Client: My target is an ArsR/SmtB family transcription factor from Treponema, possibly just one domain. The site spans helical surfaces and adjoining loops, and the binder is a nanobody.

The target sequence is: MSLENAATLIVHPGKELEKLNALASAPRIAILSLLKNKDLNINEIASRLDLPRSSAATNVAILEEAGLVHVEYKRAKKGLQKRCSLAFEKILIEF

The starting nanobody is: QVQLVESGGGLVQAGDSLRLSCAASGRIPGLTALGWFRQAPGKERERVASINILEDSTDYADSVKGRFTISRDNAKRTLYLQMNTLKPEDTAVYYCAARAFGGRTYWGQGTQVTVSS

Predicted structure:
Amino acid sequence: MSLENAATLIVHPGKELEKLNALASAPRIAILSLLKNKDLNINEIASRLDLPRSSAATNVAILEEAGLVHVEYKRAKKGLQKRCSLAFEKILIEF
Amino acid sequence: QVQLVESGGGLVQAGDSLRLSCAASGRIPGLTALGWFRQAPGKERERVASINILEDSTDYADSVKGRFTISRDNAKRTLYLQMNTLKPEDTAVYYCAARAFGGRTYWGQGTQVTVSS
Repeated sequence: MSLENAATLIVHPGKELEKLNALASAPRIAILSLLKNKDLNINEIASRLDLPRSSAATNVAILEEAGLVHVEYKRAKKGLQKRCSLAFEKILIEF
Repeated sequence: QVQLVESGGGLVQAGDSLRLSCAASGRIPGLTALGWFRQAPGKERERVASINILEDSTDYADSVKGRFTISRDNAKRTLYLQMNTLKPEDTAVYYCAARAFGGRTYWGQGTQVTVSS
């Protein structure tokens, strides 16, 4: 259960197909890999992976909807920053 | 078709510095790695320096550690190789390379670096 172990996300394929679908994308896997042990905003993600900003934003939204990425607004000197981070350390697929 | 273009090569004397640049003609979406390779006459192409974009790490051939520095300007989509304390054995054609997710590798045409004694 993700609340008991925020580091491990348990996926039951029959119940959580959306999570599996979100993983089945090269750019989305690259975004998840990039976010390992760090948080980044959309512009940083796009710049690092040489993606159009709109593509990075769309893919992050898909990952957030699937519960794989956590998005927080953090106050900074230039206003609110949208910070993206992994919602897990490990994914366990349980049939 | 995206092309990589190297610049900054030339003829220099031992001990000199050069900075190579590599620019892409367009986006390489899903970029995962960047690198510099070199090939001297009669030798196999060898890795000189690389950036793993996903792990945010760099790697260098032992022969260039401490002398060469790889870096990337993400905003300009340009890869650099700063080459200090050049030696005659650094003489080669230098190629930049980019790898995108899915395994495709893009290569530049190369720029000649010649280091005289």

Consultant: All structures and outcomes here are predictions rather than measurements. Numbering is sequential along each chain, not an antibody scheme. Initially, the binder's CDR1 runs along target L49 to P52, CDR2 meets target A30, S33 and R48, and F101 in CDR3 rests against target A26, I29 and A30. Each trial is compared with the parent sequence, the best design so far.

Client: Does G26T+G30I+I53R make the binder stick better?

Consultant: No, predicted binding is far worse, so the parent sequence stays. Binder G26 grazes target D50, G30 shares a backbone hydrogen bond with target L49, and I53 bonds to target R48's backbone. The variant has no reliable pose, and this trial cannot separate the substitutions.

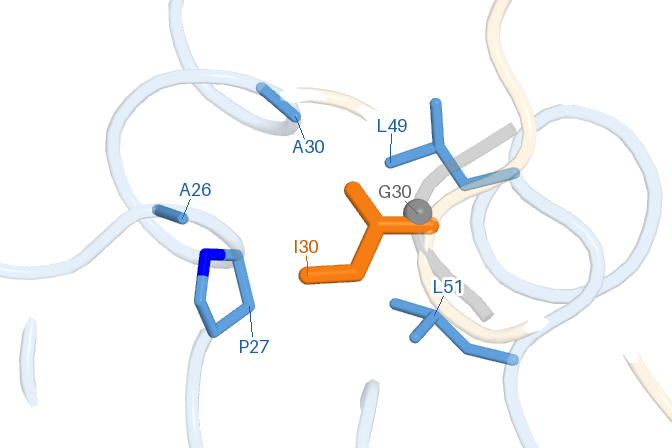
G30I is shown near target A30, L49 and L51, with the old side chain gray, the new one orange and target residues blue. Each close-up shows one of several predicted models, with close polar atoms joined by dashes; the description keeps to bonds found in a majority of the models.

Client: True or false: I28K+L31Y would outperform the parent sequence.

Consultant: True, it is predicted to, and becomes the parent sequence. In CDR1, I28's backbone bond to target D50 gives way to K28 lying along target D50, L51 and P52. Y31 keeps leucine's backbone bond to target L49 and contact with D50. Binder G30 gains a backbone bond with D50, while binder R27 loses its salt bridge there. The loop apparently settles differently, though neither substitution can be credited alone.

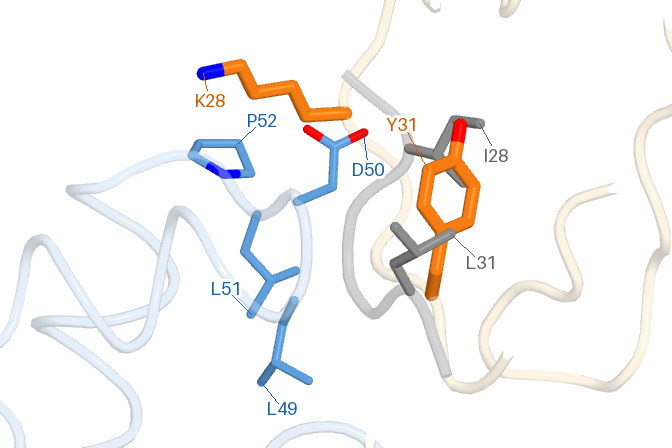
I28K+L31Y is shown beside target L49 to P52, with the old binder overlaid on the new pose.

Client: Before I order G30R+D56Y, does it hurt binding?

Consultant: Yes, predicted binding suffers greatly, and no credible pose emerges. Binder G30 holds the backbone of target D50, while D56 in CDR2 sits loosely near target K38 and R48. Crowding at the glycine or losing a charge that complements those basic residues could be responsible.

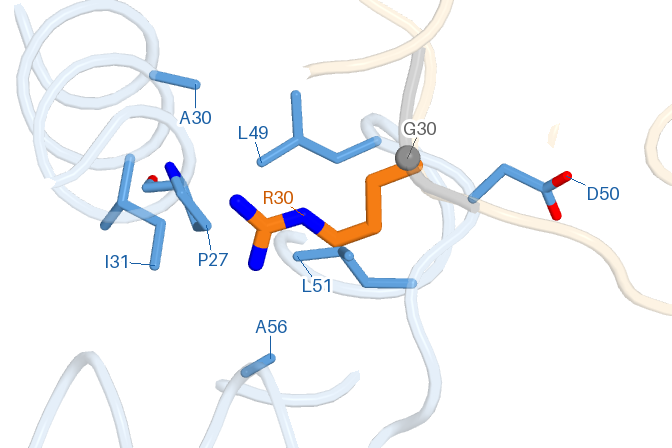
G30R is overlaid on the earlier pose, near target A30, L49, D50 and L51.

Client: Is F101M an upgrade?

Consultant: No, more of a predicted sidegrade, so it is not kept. Methionine covers the same target residues as phenylalanine: A26, P27, A30, L49 and L51. This nonpolar patch seems to accept a flexible hydrophobic chain as readily as an aromatic ring.

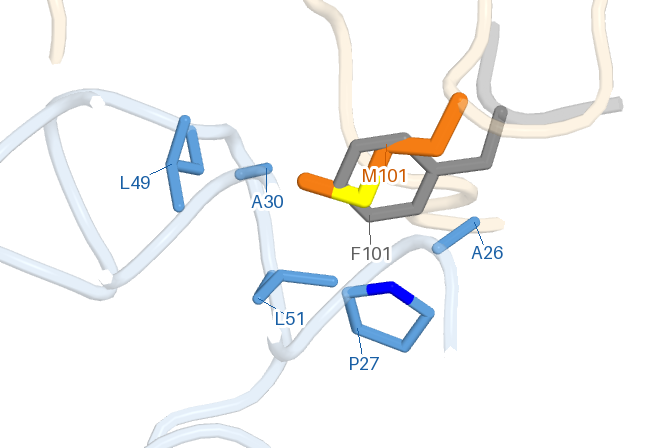
F101M is shown against target A26, P27, A30, L49 and L51.

Client: What is the expected effect of I53L?

Consultant: It is expected to diminish binding. Binder I53 only brushes target L34, R48 and L49. Leucine adds a backbone hydrogen bond to R48, and binder D56 gains a salt bridge with that arginine, so the contacts do not explain the decline.

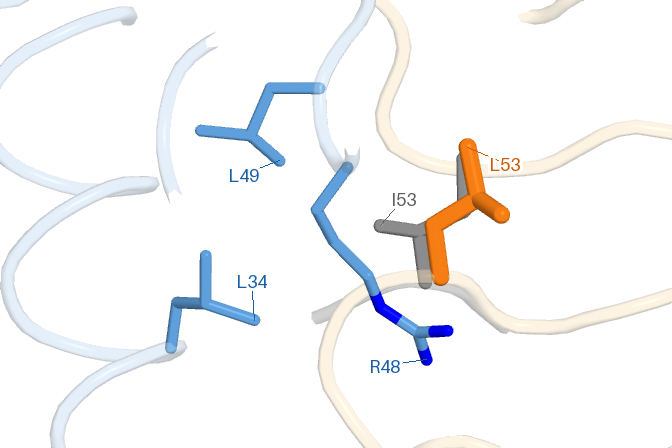
I53L is shown near target L34, R48 and L49.

Client: Does D56K make the binder stick better?

Consultant: No, it makes predicted binding far worse. Aspartate's contact with target K38 and R48 is light, but its charge is complementary. Lysine touches K38 and brings a positive charge close to both, so repulsion is the likely cause.

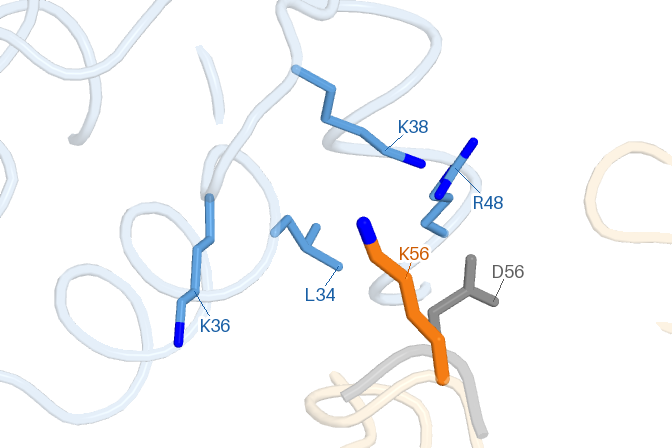
D56K is shown near target K36, K38 and R48.

Client: True or false: G30P+Y31P+L54K would outperform the parent sequence.

Consultant: False, it is predicted to underperform badly, with no dependable pose. Binder G30 and Y31 bond to the backbones of target D50 and L49, and proline has no amide hydrogen to donate. L54K also puts a charge where leucine meets nonpolar target A30. Any of these could contribute.

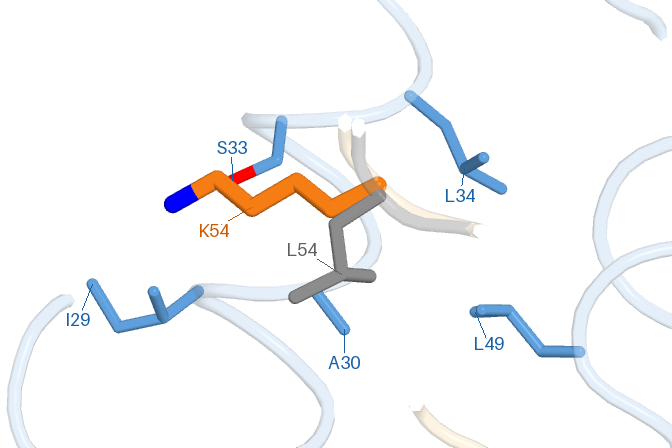
L54K is overlaid on the earlier pose, near target A30, S33 and L34.

Client: Does P29I hurt binding?

Consultant: No, it is predicted to help, and joins the parent sequence. Binder P29 only skims target D50 and L51, whereas I29 forms a backbone hydrogen bond with D50. Removing proline frees an amide and relaxes the backbone, which may let CDR1 fit better. Binder L54 also gains contact with target S33, while F101 loses target L49.

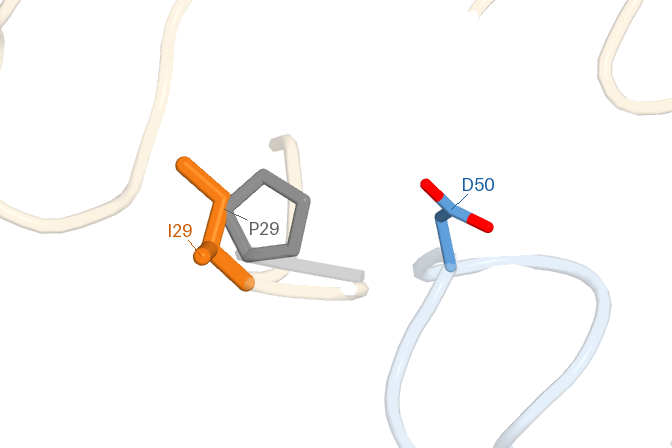
P29I is shown beside target D50.

Client: Is F101G an upgrade?

Consultant: No, a predicted downgrade. Phenylalanine covers target A26, P27, A30 and L51, while glycine keeps only a faint contact with A26. Without a side chain here, the binder presumably leaves that hydrophobic patch exposed.

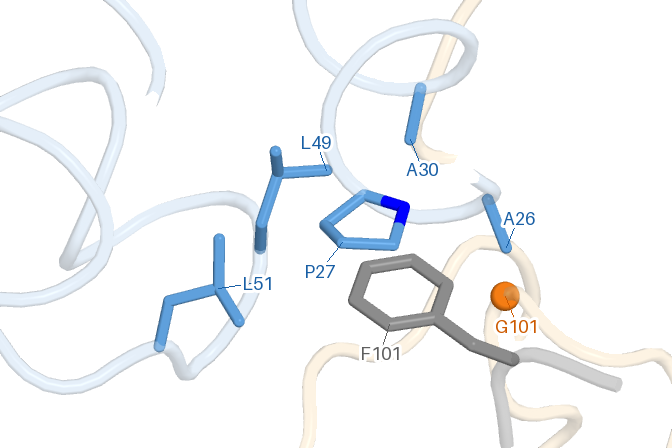
F101G is shown facing target A26, P27, A30 and L51.

Client: What should I expect from Y31R+L54I+F101H?

Consultant: Diminished binding is expected. Binder R31 keeps tyrosine's contacts and adds a salt bridge to target D50. However, I54 retains target S33 but loses A30, and H101 retains target A26 and P27 but loses A30 and L51. The lost nonpolar contact may outweigh the new charge pair.

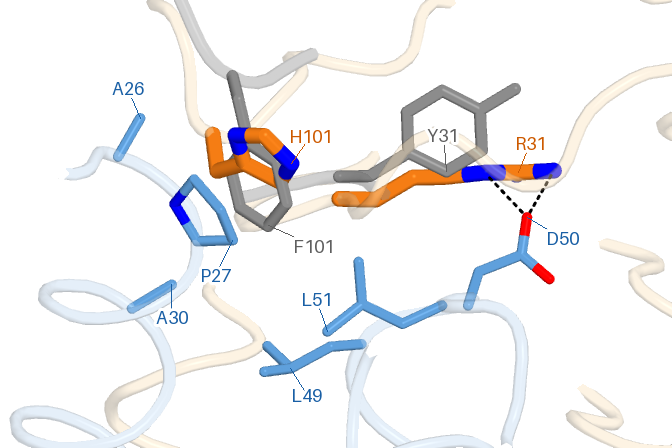
F101H and Y31R are shown near target A26, P27, L49 and D50.

Client: Does G30I alone make the binder stick better?

Consultant: No, predicted binding is far worse, with no trustworthy pose. Binder G30 lies close enough to target D50 for their backbones to bond. A side chain probably lacks room there, or disfavors the shape glycine allows. This substitution could by itself account for the first trial's result.

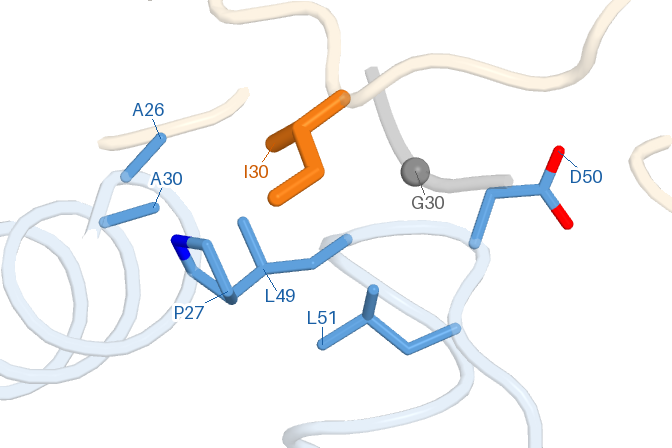
G30I is shown near target A30, L49, D50 and L51.

Client: True or false: L54F+G102R would outperform the parent sequence.

Consultant: False, it is predicted to underperform. Binder F54 keeps leucine's contacts with target A30 and S33 and adds a backbone hydrogen bond to target K38. In CDR3, G102 has no steady partner, and R102 merely grazes target A26. These contacts offer no clear reason for the drop.

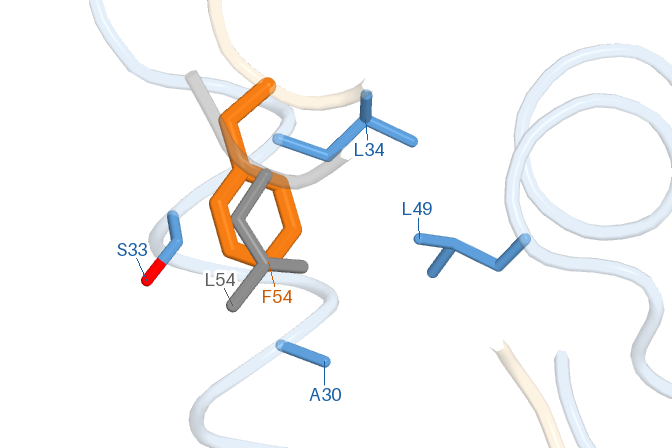
L54F is shown near target A30, S33, L34 and L49.

Client: Does K28I+Y31A+I53V hurt binding?

Consultant: Yes, predicted binding suffers severely, and the pose becomes uncertain. Binder K28 lies along target D50 to P52, Y31 meets target L49 and D50, and I53 lightly touches target L34, R48 and L49. Shortening these side chains may remove too much support, but their individual effects are unresolved.

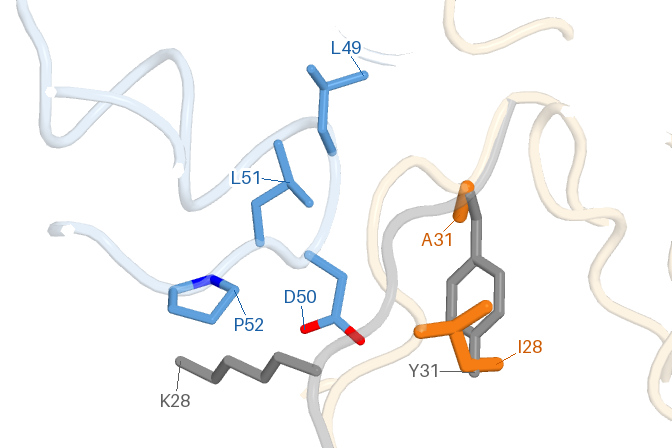
K28I and Y31A are overlaid on the earlier pose, beside target L49 to P52.

Client: Is Y31H+F101Y an upgrade?

Consultant: No, a downgrade in the predictions. Binder H31 still meets target L49 and D50, and Y101 covers the same patch as phenylalanine, but binder I29 loses its backbone bond with D50. The smaller ring at 31 or the added hydroxyl at 101 may fit less well, though the contacts cannot say which.

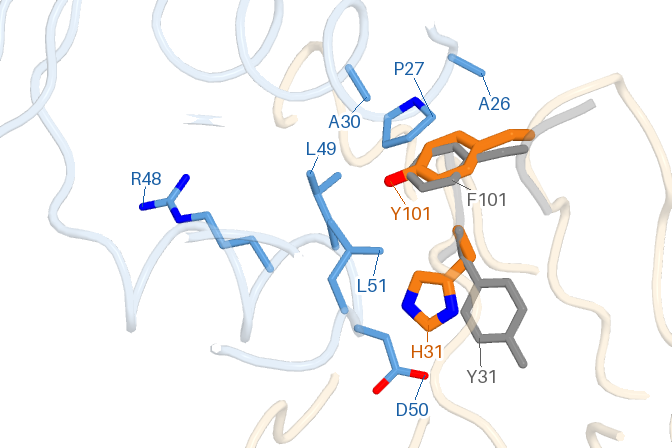
F101Y and Y31H are shown near target A26, P27, L49 and D50.

Client: What is the expected effect of G30V?

Consultant: It is expected to diminish binding sharply. The parent sequence's backbone bond between binder G30 and target D50 gives way to no convincing pose at all. Even valine seems too bulky or restrictive, echoing isoleucine.

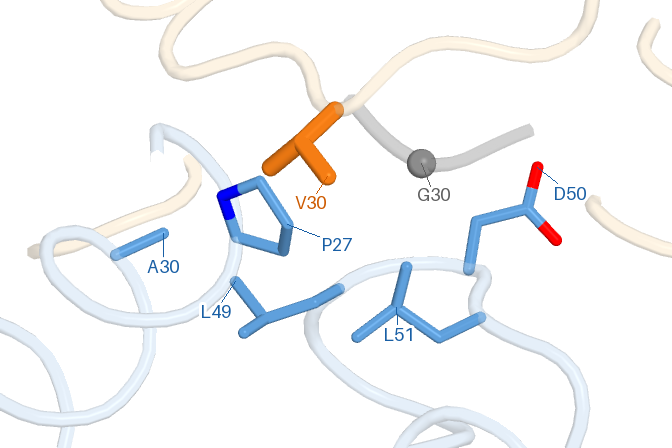
G30V is shown near target A30, L49, D50 and L51.

Client: Does K28Q+F101I+G102E make the binder stick better?

Consultant: Yes, it improves predicted binding and becomes the parent sequence. Binder Q28 keeps lysine's contacts with target D50, L51 and P52 and adds a hydrogen bond to D50, which suits its amide group. I101 covers the same nonpolar patch as phenylalanine, and E102, like glycine, has no steady partner. Framework R77 gains packing against D50, while binder I29 loses its backbone bond there, so that bond appears dispensable. No single substitution can take the credit.

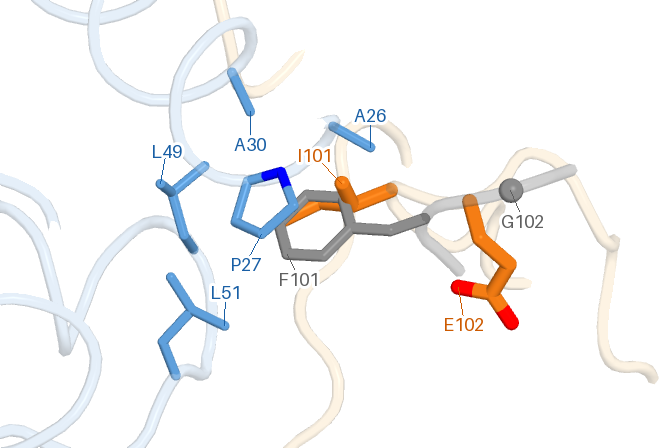
F101I and G102E are shown near target A26, P27, A30 and L51.

Client: True or false: I29V+D56K+I101P would outperform the parent sequence.

Consultant: False, it is predicted to fall far short, without a reliable pose. Binder I29 brushes target D50 and L51, I101 covers the hydrophobic patch, and D56 now forms a salt bridge with target R48. Reversing that charge is a plausible cause, given D56K's earlier result, though proline could also distort CDR3.

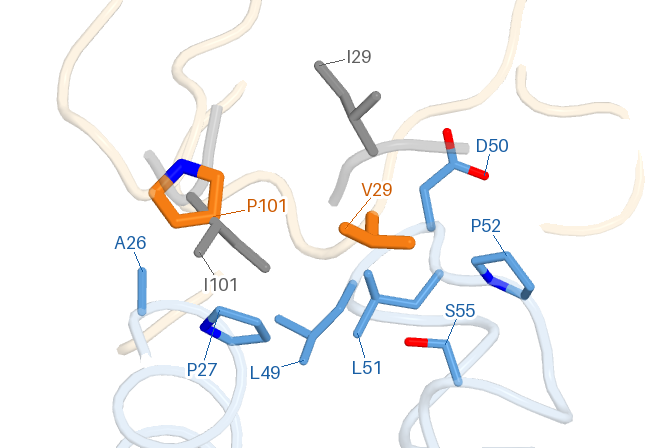
I101P and I29V are overlaid on the earlier pose, near target A26, P27, D50 and L51.

Client: Does G30W+Y31F hurt binding?

Consultant: Yes, predicted binding suffers heavily, and no credible pose remains. Binder G30 and Y31 hold the backbones of target D50 and L49. Phenylalanine removes only a hydroxyl, whereas tryptophan adds great bulk where valine already seems unwelcome, making G30W the likelier cause.

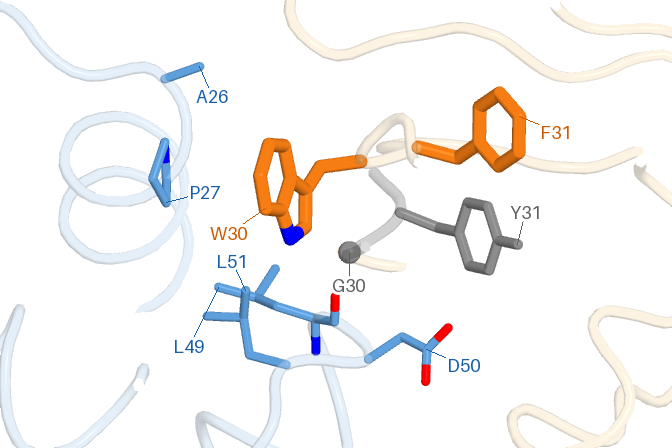
G30W+Y31F is shown near target P27, L49, D50 and L51.

Client: Which design is best overall?

Consultant: The one carrying I28Q+P29I+L31Y+F101I+G102E relative to the start. It is predicted to bind far better, with a confidently modelled interface.

Its sequence is: QVQLVESGGGLVQAGDSLRLSCAASGRQIGYTALGWFRQAPGKERERVASINILEDSTDYADSVKGRFTISRDNAKRTLYLQMNTLKPEDTAVYYCAARAIEGRTYWGQGTQVTVSS

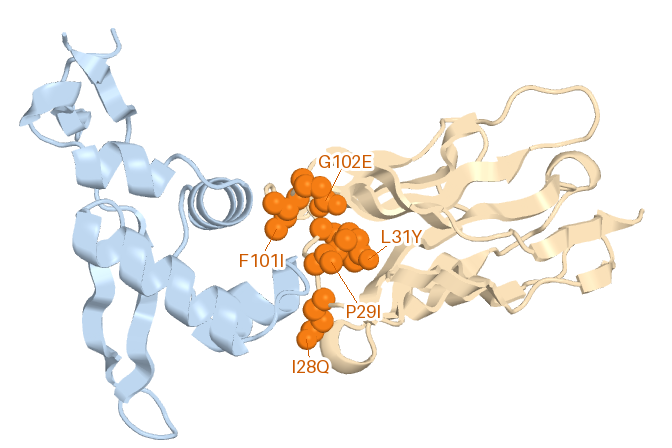
The final complex shows the target in pale blue and the binder in pale orange, with side chains that differ from the start as orange spheres.

Client: What does this target want from a binder?

Consultant: The predictions favor a CDR1 that pairs with the backbone of target L49 and D50 through binder Y31 and G30. Glycine at 30 is the clearest preference, since every variant replacing it fares far worse. Isoleucine is favored over proline at 29, and Q28 suits target D50 to P52, although its separate contribution is untested. Framework R77 forms a salt bridge with target D50, while framework R72 and N74 meet target R48 and S47.

In CDR2, the predictions favor I53 beside target R48, hydrophobic L54 against target A30 and S33, and acidic D56 facing R48. Binder position 101 needs a substantial nonpolar side chain over target A26, P27, A30 and L51, with phenylalanine, methionine and isoleucine all accommodated. They argue against replacing glycine at 30, swapping isoleucine for leucine at 53, placing a positive charge at 56 or stripping the side chain from 101.